# Designing a minibinder against thioredoxin-dependent peroxiredoxin

The target is a thioredoxin-dependent peroxiredoxin from Verrucomicrobiota.

Target sequence: MIKLISPLLALAASLSWTNLAALEVGDKVPEFKALDEKGKTWSSKSFHGKKLLLIYFYPAAMTGGCTKQACAFRDDQAKWKSNNVEVVGISGDQPENLALFKEAENLTFTLLADPQGKVAKSFGVPAGKGGSIDRFVQGEKFTLNRGVTTKRWTFLVSKEGKLIYKNDKVQAARDSSNVLDFLKKTGNP

Starting binder: SNAISILRYLFYRALRRQNGRAISSEDLQRLRRMYRSLRARMSPEERPEFDARFARMMRRLLAAA

Co-folded model of the target and the binder:
């Protein structure tokens, strides 16, 4: 009996290495579109050949670690400008949650809504279930709905659209300085 | 939707920053921009009440000057 190995078992074994979509340094980064905090379409393609893109994924707007991370990127705004870097933050929050986050923390860069986790998936960023949480901001209560919660991963993309930096173990308070240290070491490619 | 709560946050922030003076052009502009942005994503049915709330907020802010 020569037919003892099932094609289904061979197919299942092939699928068991499902780290397939993970981006690595040197890969071409997928182009994408998302709504910004104003509900306007933002496109990564607009920056091709023009600026480096710093794309950071974070679990949830208006939370402690995510706020520290965003404020550090804000505080480094002059350095991003001088290095010709466009900073965008991405979460599973709705645009209005991001609008609130940007206003409440006086953020200086674009926030992108990924409530279905489509951008996270295209970057290979793990995403968990979303949900609803209550937050109080200066006495006002907000019910924050988000479609997914992503891991905290940070990517830097060259003007040519290739991945040049990946951190999948981001420490929120150190993220901004870690990317700046990378740019200093490599001479801002 | 958090639209009304977001306007209230910006309105009370503007009131606190006024501290007995006229509203700053920056705070007024931020409030107006947020109103337009939130309104653009609303259904036609929701807009009349939202517009009325914004108009009352604006009257209170401008009257304090």
């Amino acid at each position: 009996m020569i037919k003892l190995i099932s094609p289904l078992l061979a197919l299942a074994a092939s699928l068991s290495w499902t780290n397939l979509a993970a981006l690595e340094v040197g890969d071409k980064v997928p182009e994408f579109k998302a709504l910004d905090e104003k509900g306007k379409t933002w496109s990564s393609k607009s920056f091709h050949g023009k600026k480096l893109l710093l794309i950071y994924f974070y679990p949830a707007a208006m939370t402690g670690g995510c706020t520290k991370q965003a404020c550090a990127f804000r505080d480094d705004q002059a350095k991003w400008k001088s290095n010709n870097v466009e900073v965008v933050g991405i979460s599973g929050d709705q645009p209005e949650n991001l609008a609130l986050f940007k206003e409440a923390e006086n953020l200086t860069f674009t926030l992108l809504a990924d409530p279905q986790g489509k951008v996270a998936k295209s970057f290979g960023v793990p995403a968990g279930k979303g949900g609803s949480i209550d937050r109080f901001v200066q006495g006002e209560k907000f019910t924050l709905n988000r479609g997914v919660t992503t891991k905290r991963w940070t990517f830097l993309v060259s003007k040519e659209g290739k991945l040049i930096y990946k951190n999948d173990k981001v420490q929120a308070a150190r993220d901004s300085s870690n990317v700046l240290d990378f740019l200093k070491k490599t001479g801002n490619p | 939707s958090n639209a009304i709560s977001i306007l209230r946050y910006l309105f009370y922030r503007a009131l606190r920053r006024q501290n007995g003076r006229a509203i700053s052009s920056e705070d007024l502009q931020r409030l107006r921009r947020m109103y337009r942005s939130l309104r653009a994503r609303m259904s036609p049915e929701e807009r009349p009440e939202f517009d009325a709330r914004f108009a009352r907020m604006m009257r209170r802010l401008l009257a304090a000057a």

All structures and binding changes here are computed predictions, not measurements.

## Design 1: p.Arg8Gln/p.Leu10Met/p.Arg41Glu

In the binder's first helix, Arg8 forms a salt bridge with target Glu140 and Leu10 rests against Glu103; in the second, Arg41 lies on target Gly39 and Pro95. With these swaps in place, predicted binding falls. The binder docks differently: Gln8 meets target Val25, Met10 finds no steady partner, and Glu41 pairs with target Lys185. The altered charges may favor this other site. The starting design remains the running best.

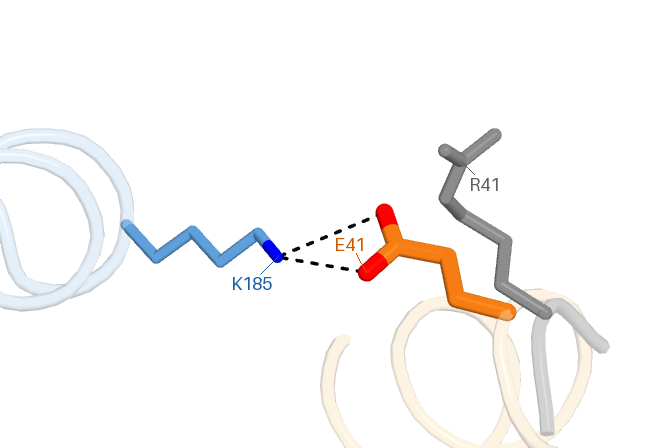
p.Arg41Glu near target Lys185, with the old binder overlaid on the new pose (old side chain gray, new orange, target blue). These views use one predicted model apiece and draw its polar contacts as dashes; the discussion ignores those that don't recur across predictions.

## Design 2: p.Asn2Ala/p.Ile6Tyr/p.Arg8Gln/p.Arg13Phe

Binder Asn2 hydrogen-bonds to target Glu96 and the Thr143 backbone, Ile6 touches Glu96, Leu100 and Phe142, and Arg8 and Arg13 pair with Glu140 and Glu103. Assuming the binder acquires these swaps, the modelled complex is far less stable. No reliable placement emerges, perhaps because so many polar anchors go at once.

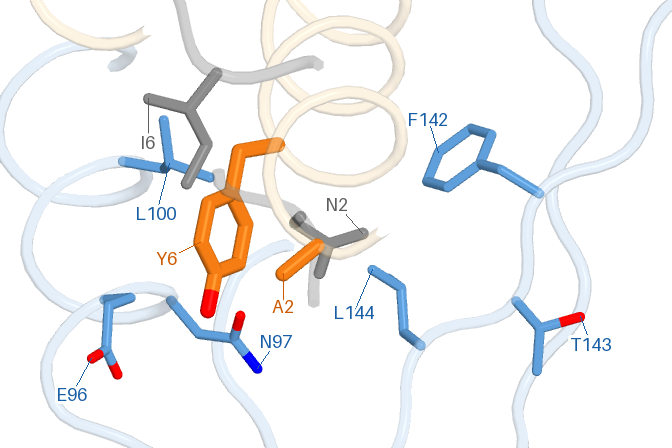
p.Ile6Tyr and p.Asn2Ala with target Glu96, Leu100, Phe142 and Thr143.

## Design 3: p.Ser1Asn/p.Arg13Asn

The binder's terminal Ser1 hydrogen-bonds to target Glu96, while Arg13 holds Glu103 by both side chain and backbone. Once the asparagines are introduced, the predicted interaction weakens sharply, and the docking becomes uncertain. Asn13 may be too short to reach Glu103, though neither swap is tested alone.

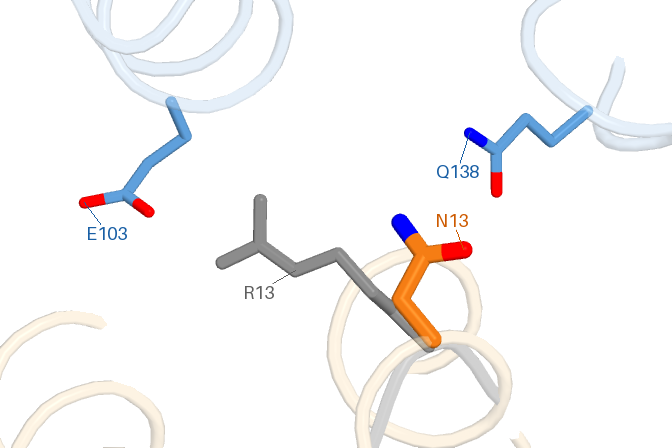
p.Arg13Asn overlaid on the earlier pose, with target Glu103 and Gln138.

## Design 4: p.Ser5Ala/p.Leu10Tyr/p.Ser37Gly

Binder Ser5 sits against target Phe142, Leu10 touches Glu103, and binder Ser37 hydrogen-bonds to the backbone of target Lys38. Following these swaps, computed binding is greatly reduced, with no trustworthy pose. Gly37 cannot offer that hydroxyl and may loosen the second helix, but the cause is unresolved.

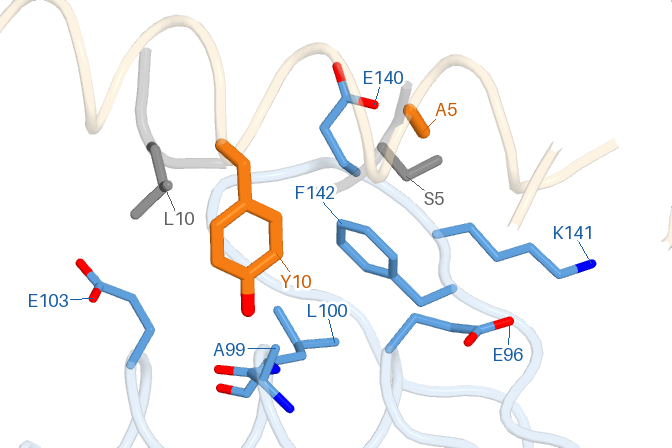
p.Ser5Ala and p.Leu10Tyr with target Leu100, Glu103 and Phe142.

## Design 5: p.Tyr9Arg/p.Arg13Glu

Binder Tyr9 spans a largely nonpolar patch formed by target Leu100, Ala104, Val137, Gln138 and Phe142, and Arg13 pairs with Glu103. Both are changed, and the predicted outcome for binding is a steep decline. The binder finds no convincing position. In the old pose, Arg9 would bring charge into that patch and Glu13 would face another acid, both plausibly costly.

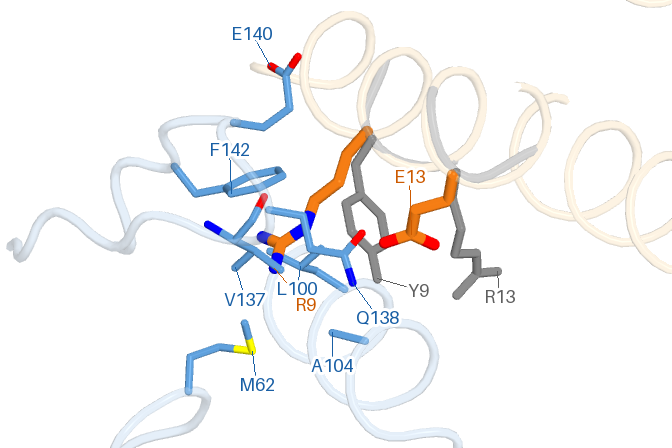
p.Tyr9Arg and p.Arg13Glu overlaid on the earlier pose, with target Leu100, Val137 and Phe142.

## Design 6: p.Tyr9His/p.Arg30Trp/p.Arg41Glu

Besides Tyr9, this design replaces binder Arg30, which bonds to target Glu103 and Asn106, and Arg41, which lies on Gly39 and Pro95. With these swaps in place, expected binding falls and the pose is unresolved. Histidine, smaller and more polar than tyrosine, may cover the nonpolar patch poorly, though losing the arginines could also matter.

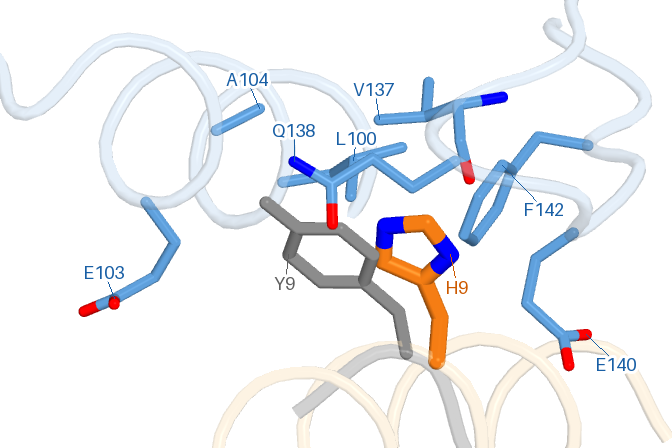
p.Tyr9His overlaid on the earlier pose, with target Leu100, Val137 and Phe142.

## Design 7: p.Ile6Phe/p.Tyr9Phe/p.Arg13Gln

Binder Ile6 and Tyr9 share target Leu100 and Phe142, with Arg13 bridging to Glu103 a turn further on. Assuming the binder acquires these swaps, the predicted complex is far more stable, and this becomes the running best.

The pose shifts. Phe6 keeps isoleucine's partners, Phe9 contacts target Ala99, Leu100, Glu103 and Phe142, and Gln13 leans on Glu103, so that salt bridge is dispensable in this combination. Binder Arg30 and Arg33 now reach target Lys38. Two nonpolar rings probably bury Leu100 and Phe142 better, although the credit belongs to the whole set.

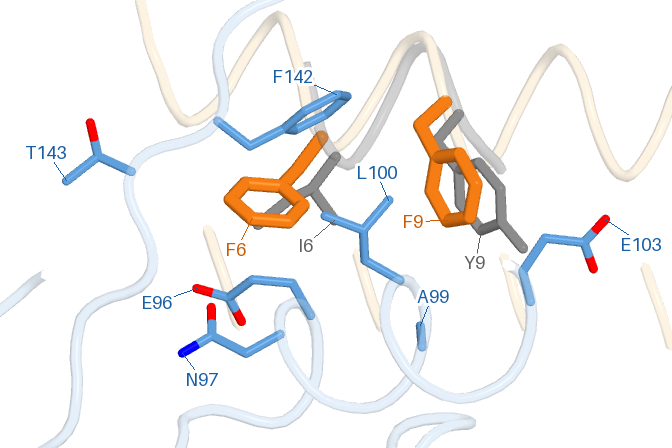
p.Tyr9Phe and p.Ile6Phe with target Glu96, Leu100 and Phe142, the old binder overlaid on the new pose.

## Design 8: p.Ser5Arg/p.Leu10Phe

In the running best, binder Ser5 hydrogen-bonds to target Glu140 and touches Phe142, while Leu10 only grazes Ala99. Once these swaps are introduced, the modelled interaction strengthens, and both are carried forward.

Arg5 lies along target Glu140 and Phe142 and hydrogen-bonds to the Lys141 backbone. Phe10 settles on Ala99 and Leu100, and binder Phe9 regains Val137 and Gln138. Both larger side chains seem to reach surface that their predecessors left uncovered.

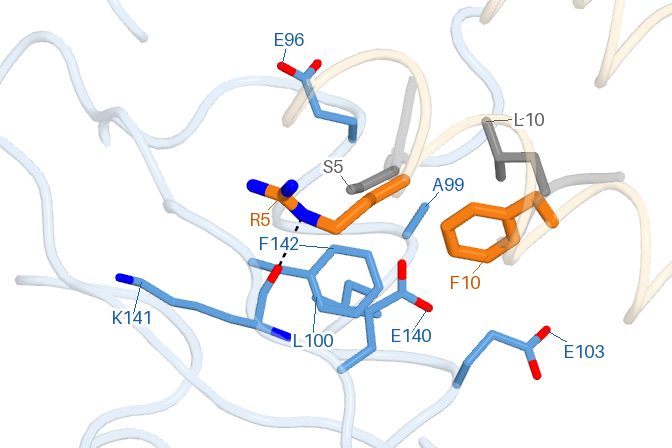
p.Ser5Arg and p.Leu10Phe with target Ala99, Leu100, Glu140, Lys141 and Phe142.

## Design 9: p.Asn2Gln/p.Arg5Ser/p.Arg8Lys/p.Arg33Ser

Binder Asn2, Arg5 and Arg33 hydrogen-bond to the backbones of target Thr143, Lys141 and Lys38, respectively, and Arg8 pairs with Glu140. Following these swaps, predicted binding is much reduced. Gln2 still bonds to Thr143, but Ser5 hardly reaches the target, Lys8 loses the salt bridge, and Ser33 merely rests on Lys38. Arginine's reach and hydrogen-bonding head are probably missed.

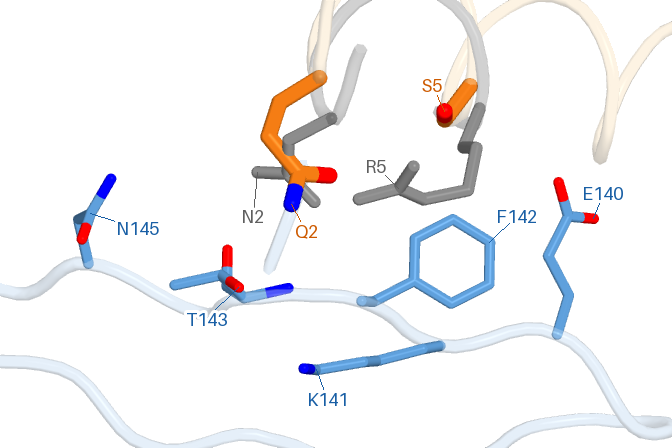
p.Asn2Gln and p.Arg5Ser with target Glu140, Lys141, Phe142 and Thr143.

## Design 10: p.Leu28Arg/p.Leu38Met/p.Pro48Arg/p.Leu62Glu

Of these binder residues, only Leu38 steadily touches the target, at Glu96. All four are changed, and the computed outcome for binding is essentially no change. Met38 keeps the same contact and the new charges stay clear of the interface, which likely explains the indifference. Design 8 remains the running best.

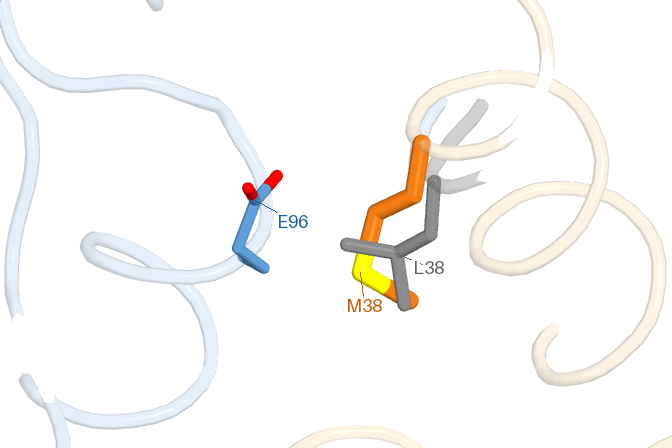
p.Leu38Met with target Glu96.

## Design 11: p.Phe9Leu/p.Met34Arg/p.Leu38Tyr

Binder Phe9 covers the target patch around Leu100, Val137 and Phe142, while Met34 and Leu38 lean on Glu96. With these swaps in place, predicted binding falls steeply, leaving no dependable pose. Leucine may underfill the ring's place, or the bulkier second-helix residues may crowd Glu96.

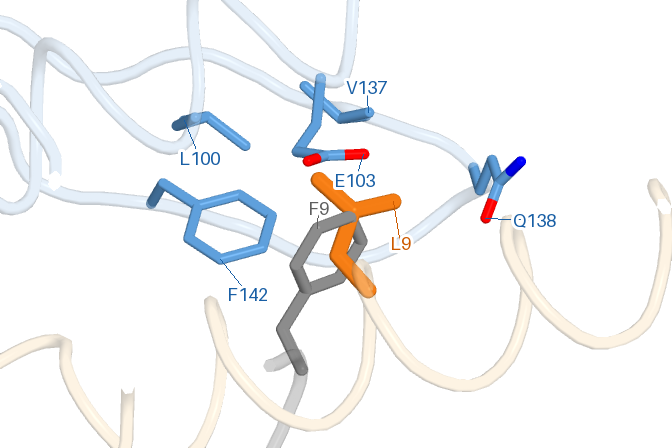
p.Phe9Leu with target Leu100, Val137 and Phe142.

## Design 12: p.Asn2Gln/p.Phe10Met/p.Glu26Asp

Binder Asn2 bonds to the target's Thr143 backbone, Phe10 covers Ala99 and Leu100, and Glu26 pairs with target Lys38. Assuming the binder acquires these swaps, the complex is expected to be far less stable. Gln2 preserves its contacts, but Met10 retains only Ala99 and the shorter Asp26 loses its salt bridge. Binder Arg30 now sits close to the like-charged Lys38, so repulsion may compound the thinner packing.

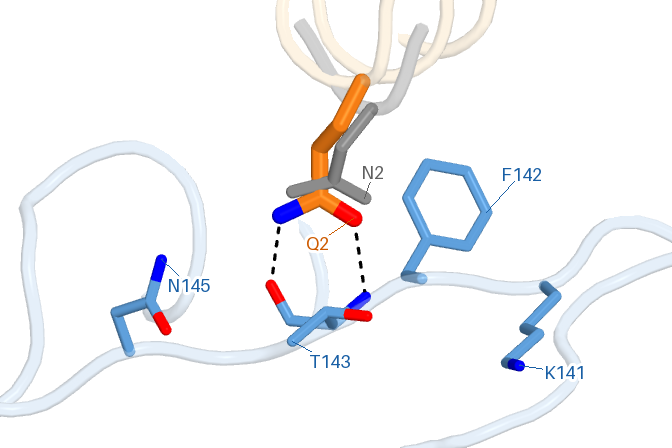
p.Asn2Gln with target Phe142, Thr143 and Asn145.

## Design 13: p.Arg5Tyr/p.Arg17Lys/p.Arg33Gly/p.Arg41Glu

Binder Arg5 and Arg33 bond to the target backbone at Lys141 and Lys38, Arg17 brushes Glu103, and Arg41 now pairs with Glu96. Once these swaps are introduced, the predicted interaction weakens greatly, and no clear docking survives. Removing positive charge and pointing Glu41 toward Glu96 probably suits this acidic surface poorly.

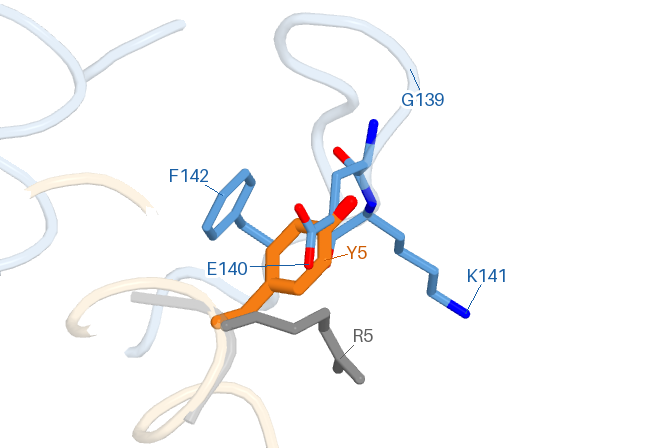
p.Arg5Tyr overlaid on the earlier pose, with target Glu140, Lys141 and Phe142.

## Design 14: p.Asn2Phe/p.Arg5Trp/p.Arg17Tyr

Binder Asn2 and Arg5 hydrogen-bond along the target strand at Thr143 and Lys141; Arg17 scarcely meets Glu103. Following these swaps, modelled binding is heavily reduced, and the binder cannot be placed reliably. That strand seems to need hydrogen-bond partners more than aromatic bulk.

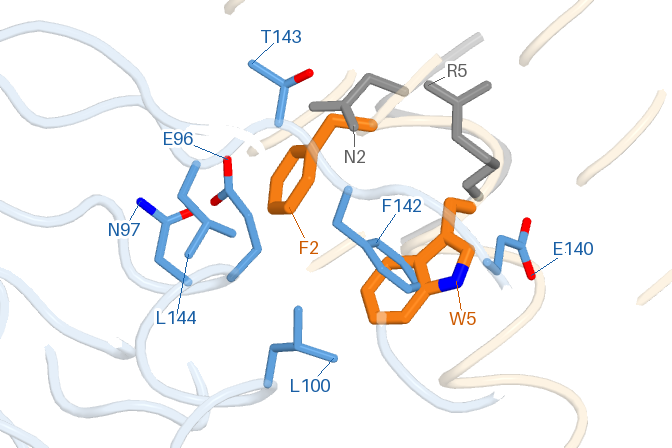
p.Arg5Trp and p.Asn2Phe overlaid on the earlier pose, with target Glu140, Phe142 and Thr143.

## Design 15: p.Tyr12Arg/p.Arg30Phe/p.Met34His/p.Leu38Met

Binder Tyr12 has no steady partner, Arg30 lies against target Lys38, and Met34 and Leu38 touch Glu96. With all four changed, the predicted outcome for binding is an improvement, giving a new running best.

Arg12 forms a salt bridge with target Glu140. Phe30 covers Lys38 and Ala99, plausibly replacing an awkward meeting of positive charges with nonpolar packing. His34 hydrogen-bonds to the Glu37 backbone and nestles among Lys38, Pro95 and Glu96. Met38 keeps leucine's contact, as in design 10, so the other swaps probably matter more.

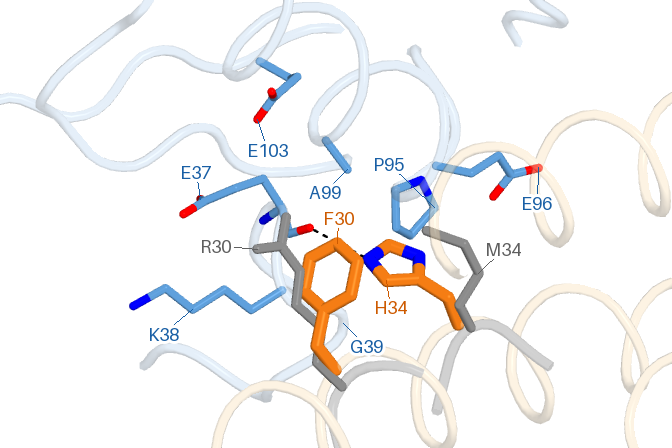
p.Met34His and p.Arg30Phe with target Glu37, Lys38, Pro95, Glu96 and Ala99.

## Design 16: p.Phe30Trp/p.Met38Gln

Binder Phe30 sits on target Lys38 and Ala99, and Met38 on Glu96. With these swaps in place, computed binding falls sharply. Gln38 still touches Glu96, but Trp30 loses Ala99, binder His34 loses Glu96, and Phe9 slips off Val137 and Gln138. The larger ring may nudge both helices out of place, though Gln38 could contribute.

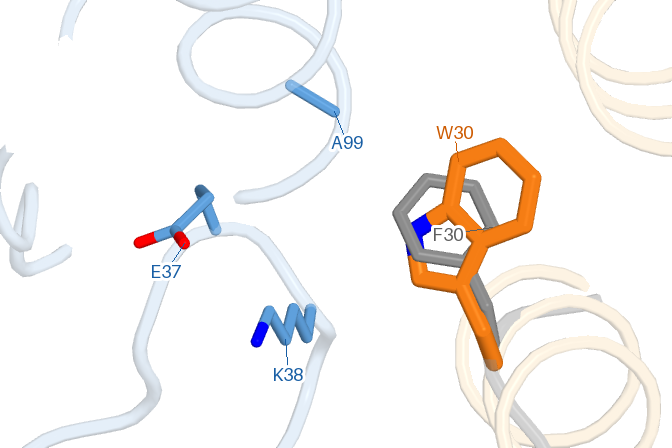
p.Phe30Trp with target Glu37, Lys38 and Ala99.

## The resulting binder

Design 15 is the overall best, combining its swaps with those of designs 7 and 8. Its interface is confidently modelled, and its predicted binding far exceeds that of the starting design.

Final sequence: SNAIRFLRFFFRQALRRQNGRAISSEDLQFLRRHYRSMRARMSPEERPEFDARFARMMRRLLAAA

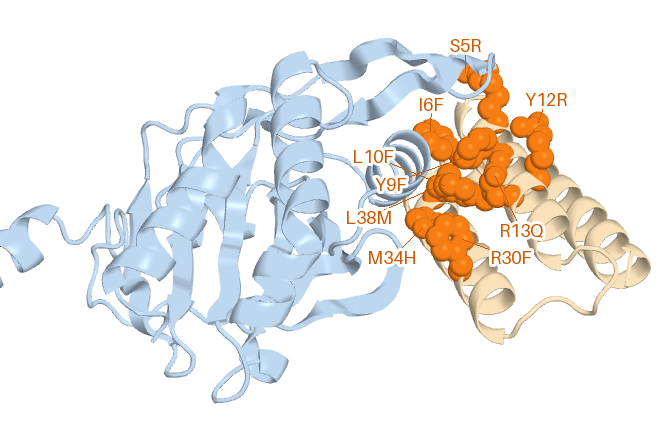
The final complex, with the target pale blue, the binder pale orange and side chains that differ from the start as orange spheres.

## What this target wants

The predictions favor a core of phenylalanines at binder positions 6, 9 and 10, together covering target Ala99, Leu100, Val137 and Phe142. Around it they favor polar partners: Asn2 and Arg5 for the target's strand backbone, Arg8 and Arg12 for Glu140, and Gln13 for Glu103 and Gln138. On the binder's second helix, Phe30, Arg33 and His34 suit the target's Glu37 to Lys40 stretch, leucine or methionine serves at 38, and Arg41 pairs with Glu96.

Since the swaps came in groups, the warnings apply to combinations. The predictions disfavor designs with smaller or charged residues at binder position 9, methionine or tyrosine at 10, aromatics at 2 or 5, tryptophan at 30, or glutamate at 13 or 41.